# A Minibinder Along the Strand of a DUF6465 Protein

Let's begin with a methionine. It sits on a strand of our target, a DUF6465 family protein from Anaerostipes, just where a helix and a strand of an 87-residue minibinder close around it. Every structure and binding outcome here is computed, and none is measured at the bench.

The target: YKEKISSGKYFHNVLCLSEAKGMDINMKIYTEVQFQSHNVLVADVEKTVKEDIKSKGVKLNSLSSLEIYYQPENLSVFYVAKAKDGTSISNDEPLSIE

The starting binder: NPMERRIRRTVRRIVRRTRRLIRRAIRLLPPGSDIDVVIKIILDGGNVTIIVTVYDKDGNILLSDTYKAYAENESLFLFLFLKIFNQ

The predicted pose of the binder on its target:
Amino acid sequence: YKEKISSGKYFHNVLCLSEAKGMDINMKIYTEVQFQSHNVLVADVEKTVKEDIKSKGVKLNSLSSLEIYYQPENLSVFYVAKAKDGTSISNDEPLSIE
Amino acid sequence: NPMERRIRRTVRRIVRRTRRLIRRAIRLLPPGSDIDVVIKIILDGGNVTIIVTVYDKDGNILLSDTYKAYAENESLFLFLFLKIFNQ
Repeated sequence: YKEKISSGKYFHNVLCLSEAKGMDINMKIYTEVQFQSHNVLVADVEKTVKEDIKSKGVKLNSLSSLEIYYQPENLSVFYVAKAKDGTSISNDEPLSIE
Repeated sequence: NPMERRIRRTVRRIVRRTRRLIRRAIRLLPPGSDIDVVIKIILDGGNVTIIVTVYDKDGNILLSDTYKAYAENESLFLFLFLKIFNQ
């Protein structure tokens, strides 16, 4: 199950691990975080962030980096994206994961 | 900050073990193979359990292991794990 890859080197992606680099192996990584009664896939956190960026009229391929911060105790997500032109995009209010 | 340094050291240890497990699994397979890696991170009152399972293309388990640690700040642990593991 492939996800879209941004052009930035610092984008979180389930297909971009250093362990697979230079090897003839196709690797997919699925990460799940369980906190109390909540199970969250990292891919769903990433999807939520990407949708927020797009809602601001920003194209994902204009980004040089994307850092995502998940707070399981608050079911909240924050991000900092940097565009290739050097500007920063972030969310002012936490994004909710339900 | 001593707490942050403790958590970072713990994260690096677990990332190293996870990567080693994946490398061992890759060595069981011919070139051009597909694998799926499932990582479960269970956070419970500062107790962290990480279960790593590597599957072949047919859904058979190649290798699986469980790592346990303590982190005073679970959100910081999670951020550092995801950041460092994806380097």

That methionine is the target's Met27. The binder's first strand pairs with the target backbone from Asn26 to Gln34, its first helix lies near target Glu19, and its second reaches toward target Pro72. Each design mutates the current lead, our best binder so far.

## The paired strands and their flanking helices

We start with aspartate 34 to asparagine, leucine 43 to tyrosine and serine 75 to glutamate. Predicted affinity decreases. In the lead, Leu43 nestles among target Val33, Phe35 and Pro72, while Asp34 and Ser75 hydrogen-bond to target Asn26 and Glu73, respectively. The mutant cannot be placed reliably, so crowding by tyrosine and repulsion between glutamates are only guesses.

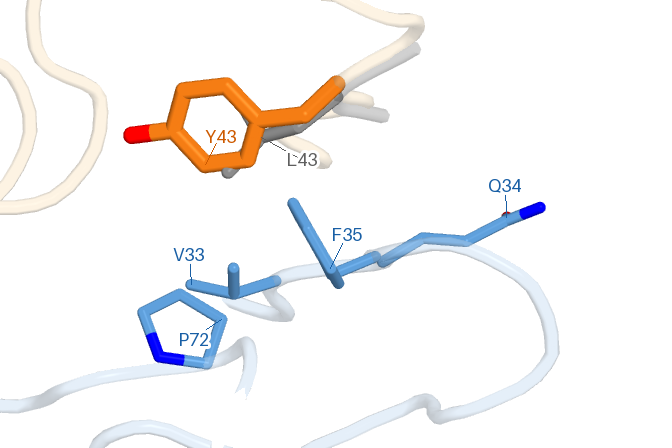
Leucine 43 to tyrosine, with the old side chain gray, the new one orange, and target Val33, Phe35 and Pro72 blue. In every panel, a dashed line is a polar contact in that particular model; the discussion ignores those that don't recur across predictions.

Proline 31 to asparagine, valine 37 to methionine and lysine 40 to histidine are together predicted to be harmless. Position 37 loses target Met27 but keeps Ile29 and its backbone bonds, while His40 hydrogen-bonds to target Gln34. A tie leaves the lead in place.

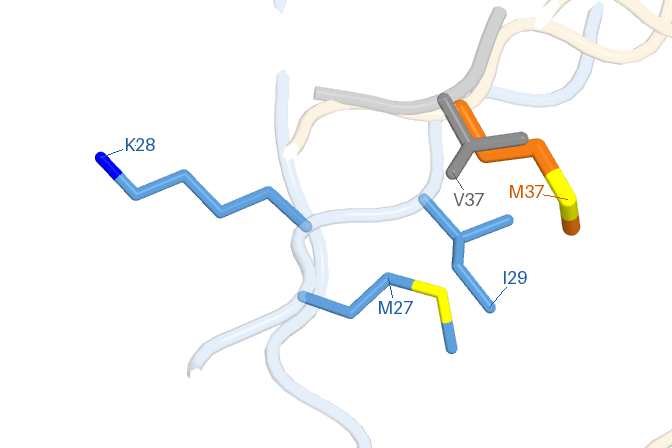
Valine 37 to methionine, beside target Met27, Lys28 and Ile29.

With isoleucine 39 to phenylalanine and serine 75 to isoleucine, the design scores below the lead. Ile39 normally rests against target Ile29 and Thr31, where a ring may not fit, and isoleucine cannot supply Ser75's side-chain hydrogen bond. Without a trustworthy structure, either could be responsible.

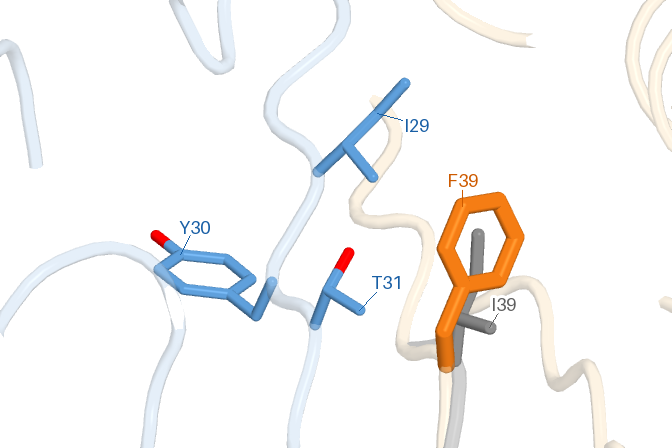
Isoleucine 39 to phenylalanine, overlaid on the lead's pose near target Ile29, Tyr30 and Thr31.

Now take valine 37 to phenylalanine, isoleucine 42 to threonine and lysine 83 to tyrosine. Predicted affinity hardly moves. Phe37 keeps valine's contacts with target Met27 and Ile29, suggesting room to spare. Thr42 adds a hydrogen bond to target Gln34, and Tyr83 finds no lasting partner.

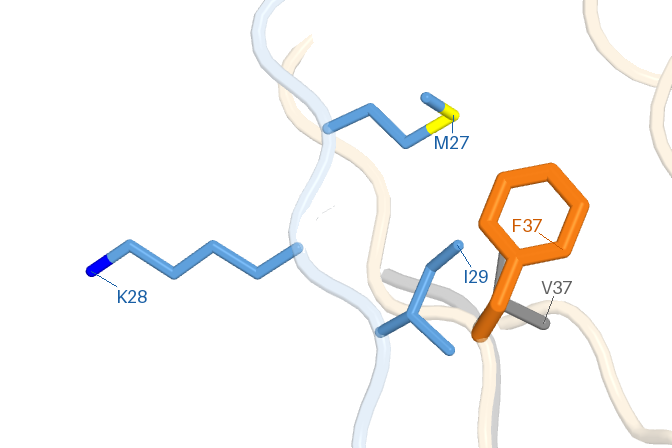
Valine 37 to phenylalanine, with target Met27, Lys28 and Ile29.

For leucine 63 to arginine, threonine 66 to isoleucine and phenylalanine 85 to leucine, the predicted effect is neutral. The first two, on the third strand, never really engage the target. Position 85 gives up target Ile29 and merely grazes Leu15, so its ring seems dispensable.

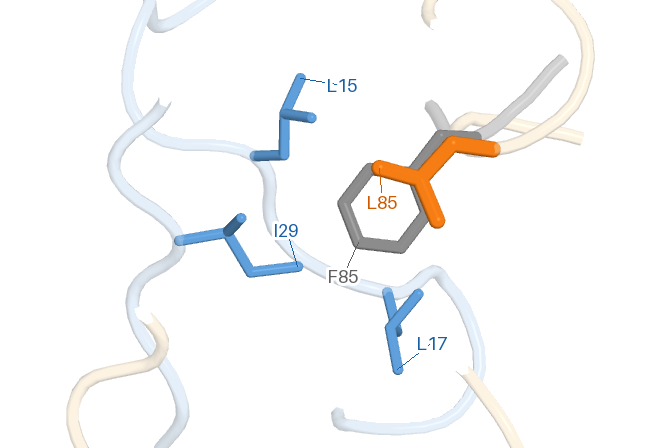
Phenylalanine 85 to leucine, near target Leu15, Leu17 and Ile29.

A design with isoleucine 26 to arginine, aspartate 34 to proline and glycine 45 to aspartate scores about level with the lead. Position 26 trades hydrophobic contact with target Met23 and Ile25 for a salt bridge to Asp24. Pro34 loses the hydrogen bond to target Asn26, and Asp45 stays unengaged. The binder shifts, shedding loop backbone bonds and Arg23's salt bridge, so the new bridge may be offsetting losses.

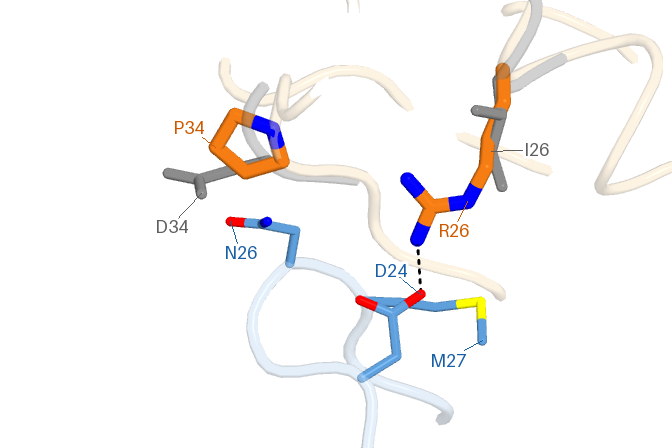
Isoleucine 26 to arginine and aspartate 34 to proline, with the old binder overlaid on the new pose, near target Asp24, Asn26 and Met27.

Aspartate 34 to alanine with asparagine 86 to glutamine leaves predicted affinity about the same. The side-chain bond to target Asn26 disappears, while the longer Gln86 hydrogen-bonds to target Ser6 and lies against Tyr10 and Phe11.

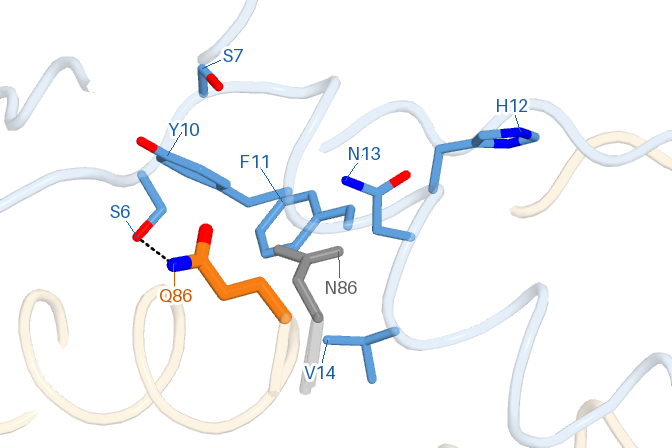
Asparagine 86 to glutamine, near target Ser6, Tyr10 and Phe11.

Next come valine 38 to alanine, leucine 43 to alanine and asparagine 86 to histidine, and the predicted effect is negative. In the lead, Val38 covers target Tyr30, Leu43 meets the patch around target Val33, and Asn86 only brushes the surface. No dependable structure emerges, but the alanines plausibly remove useful hydrophobic contact.

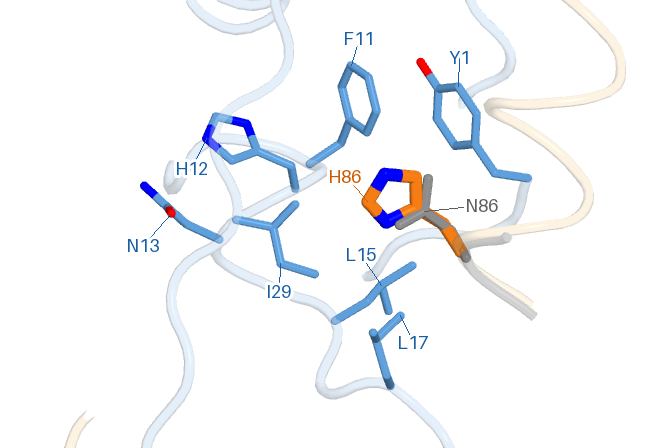
Asparagine 86 to histidine, near target His12, Asn13 and Leu17.

Combine leucine 78 to phenylalanine with phenylalanine 85 to leucine, and predicted affinity decreases sharply. Leu78 ordinarily fits between target Val33, Tyr70 and Pro72, while Phe85 touches target Ile29. The mutant's placement is uncertain, but since Leu85 is tolerated in an earlier design, suspicion falls on the bulky ring at 78.

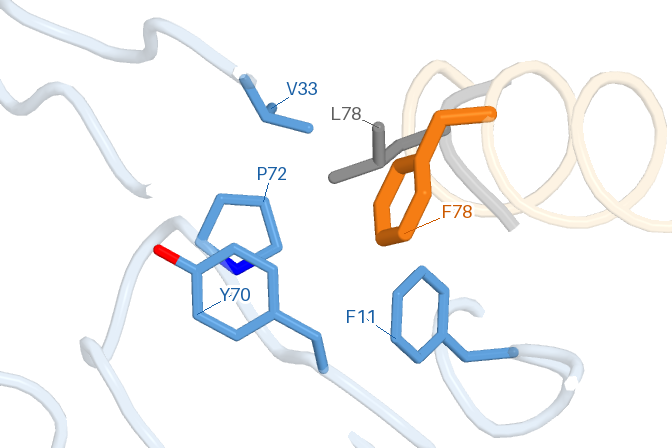
Leucine 78 to phenylalanine, among target Phe11, Val33, Tyr70 and Pro72.

## Around the target's Met23 and Met27

Arginine 23 to tyrosine, isoleucine 35 to lysine and isoleucine 39 to glutamine are predicted to be harmless as a group. The salt bridge to target Glu19 goes, but Lys35 forms one with target Asp24 while still touching Met27. Gln39 hydrogen-bonds to target Thr31. Both strand positions keep their backbone pairing, which may explain the tolerance.

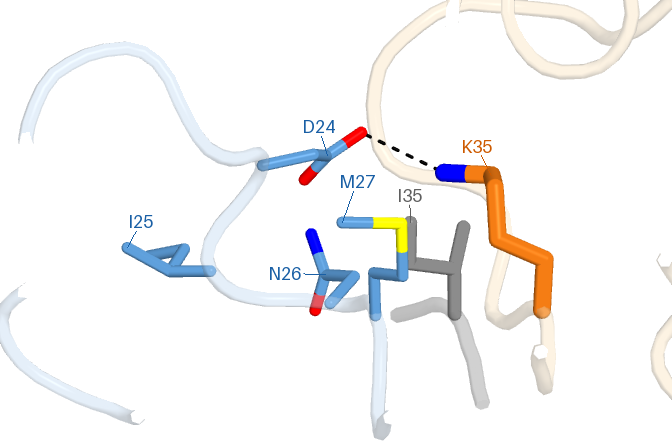
Isoleucine 35 to lysine, alongside target Asp24, Ile25 and Met27.

With isoleucine 22 to glutamine, proline 31 to lysine and phenylalanine 79 to tyrosine, predicted affinity holds roughly steady. Position 22 loosens its contact with target Met27, Lys31 settles against target Asp24, and Tyr79 preserves the aromatic contact with target Tyr69.

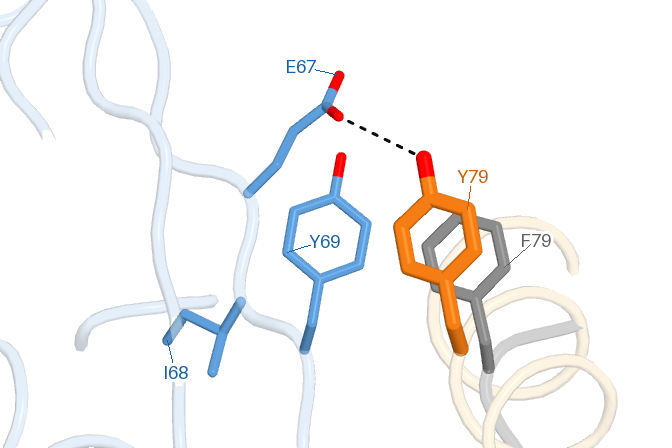
Phenylalanine 79 to tyrosine, beside target Glu67, Ile68 and Tyr69.

What about arginine 19 to asparagine, aspartate 36 to arginine and leucine 82 to histidine? The design scores about even. Position 19 lets go of target Glu19, and position 36 stays on target Tyr30 despite its reversed charge. His82 swaps hydrophobic contact with target Val42 for a hydrogen bond to Glu46.

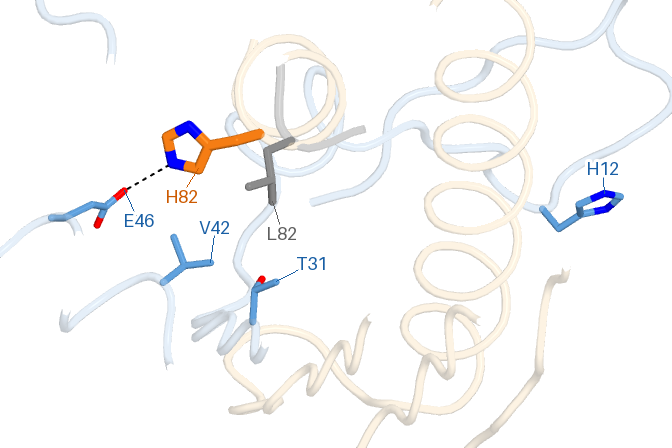
Leucine 82 to histidine, near target Val42 and Glu46.

Isoleucine 35 to methionine, valine 37 to methionine and isoleucine 39 to alanine have little predicted effect. The methionines retain some contact, with target Met27 and Ile29 respectively, while Ala39 keeps only its backbone bonds. Pairing seems to matter more here than side-chain identity.

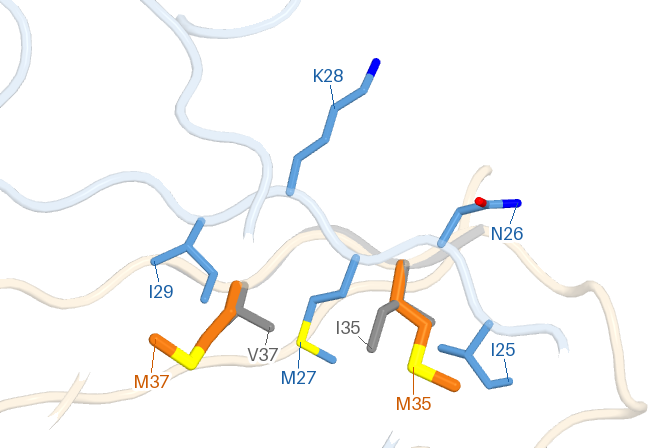
Isoleucine 35 and valine 37 to methionine, along target Ile25, Met27 and Ile29.

Leucine 29 to valine with proline 31 to asparagine is predicted to be helpful. Position 29, previously disengaged, now brushes target Met23 and Ile25. Position 31 goes from grazing target Asp24 to resting on Met23. A snugger loop may be the reason, though neither mutation is tested alone. This becomes the current lead.

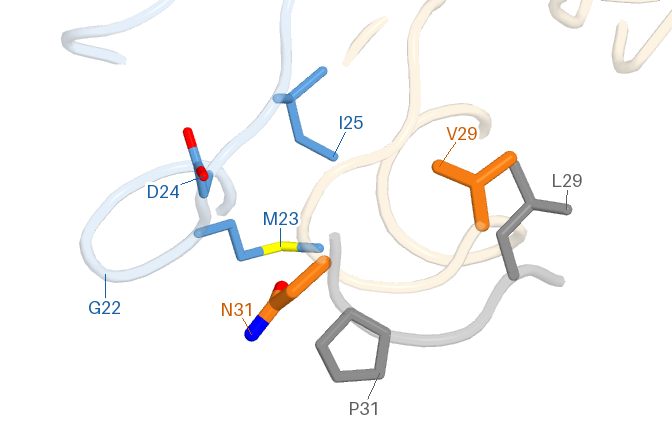
Leucine 29 to valine and proline 31 to asparagine, near target Met23, Asp24 and Ile25.

## The second helix and the target's Pro72

On that lead, arginine 23 to lysine, isoleucine 39 to valine and leucine 78 to tyrosine are predicted to be very harmful. Arg23's bridge to target Glu19 and Ile39's contacts with target Ile29 and Thr31 could suffer, but those mutations are conservative. With no reliable structure, our likeliest explanation is again a ring at 78, crowding target Val33 and Pro72.

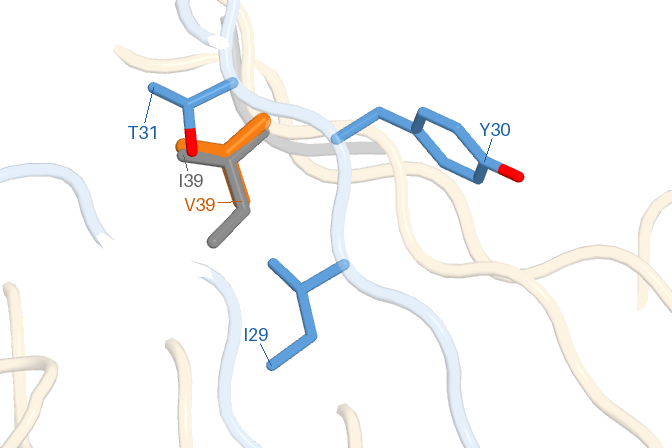
Isoleucine 39 to valine, beside target Ile29, Tyr30 and Thr31.

Now consider asparagine 31 to proline, glutamate 74 to tyrosine and phenylalanine 85 to leucine. Predicted affinity increases greatly. Where Glu74 only skims target Phe35, Tyr74 lies against Phe35, Pro72 and Glu73, and aromatic rings generally suit phenylalanine and proline surfaces. Position 85 moves from target Ile29 to Leu17, and the restored Pro31 eases off target Met23.

Elsewhere, binder Lys40 gains a salt bridge to target Glu32, and binder Ser75 switches its hydrogen bond from target Glu73 to the backbone of Tyr70. We cannot divide the credit, and all three mutations carry forward in the current lead.

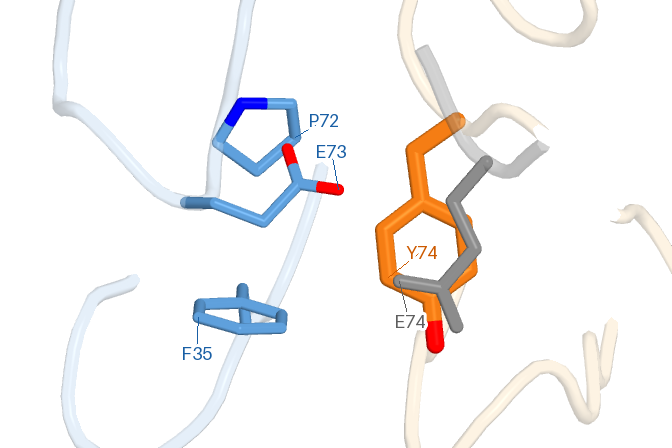
Glutamate 74 to tyrosine, with target Phe35, Pro72 and Glu73.

A design with isoleucine 61 to glutamate and tyrosine 74 to methionine scores below that lead. Met74 keeps target Phe35 and Glu73 but loses Pro72, and binder Lys40's salt bridge disappears. Position 61 has no lasting target contact in either form, so the missing ring is the likelier cause.

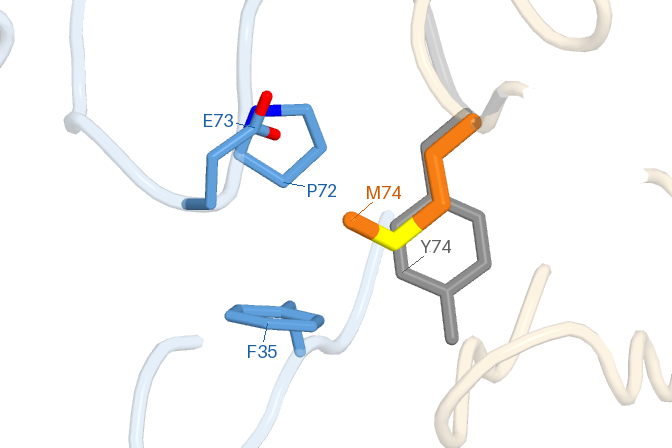
Tyrosine 74 to methionine, with target Phe35, Pro72 and Glu73.

## The whole interface

The best design scores far above the start and has a confidently predicted interface. It carries leucine 29 to valine, glutamate 74 to tyrosine and phenylalanine 85 to leucine.

Its sequence: NPMERRIRRTVRRIVRRTRRLIRRAIRLVPPGSDIDVVIKIILDGGNVTIIVTVYDKDGNILLSDTYKAYAENYSLFLFLFLKILNQ

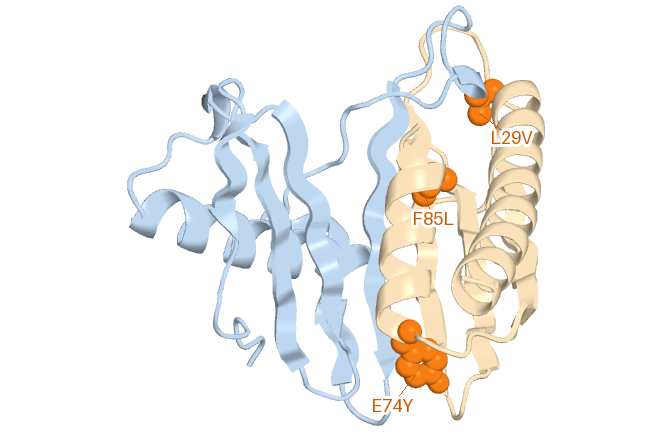
The final complex, with the target pale blue, the binder pale orange, and side chains that differ from the start as orange spheres.

So what does this target want? The predictions favor a binder strand whose positions 35, 37, 39, 41 and 43 pair with the target backbone. Hydrophobic side chains serve well there, though 35, 37 and 39 accept some variety. In the preceding loop, they favor valine at 29, and toward the end of the second helix, leucine suffices at 85.

The choosier region appears to surround target Val33, Phe35 and Pro72. There the predictions favor binder leucines at 43 and 78, an aromatic tyrosine at 74 and a small, hydrogen-bonding serine at 75. With the caution that these mutations always come in groups, they argue against glutamate or isoleucine at 75, much larger or smaller residues at 43 and, above all, an aromatic ring at 78.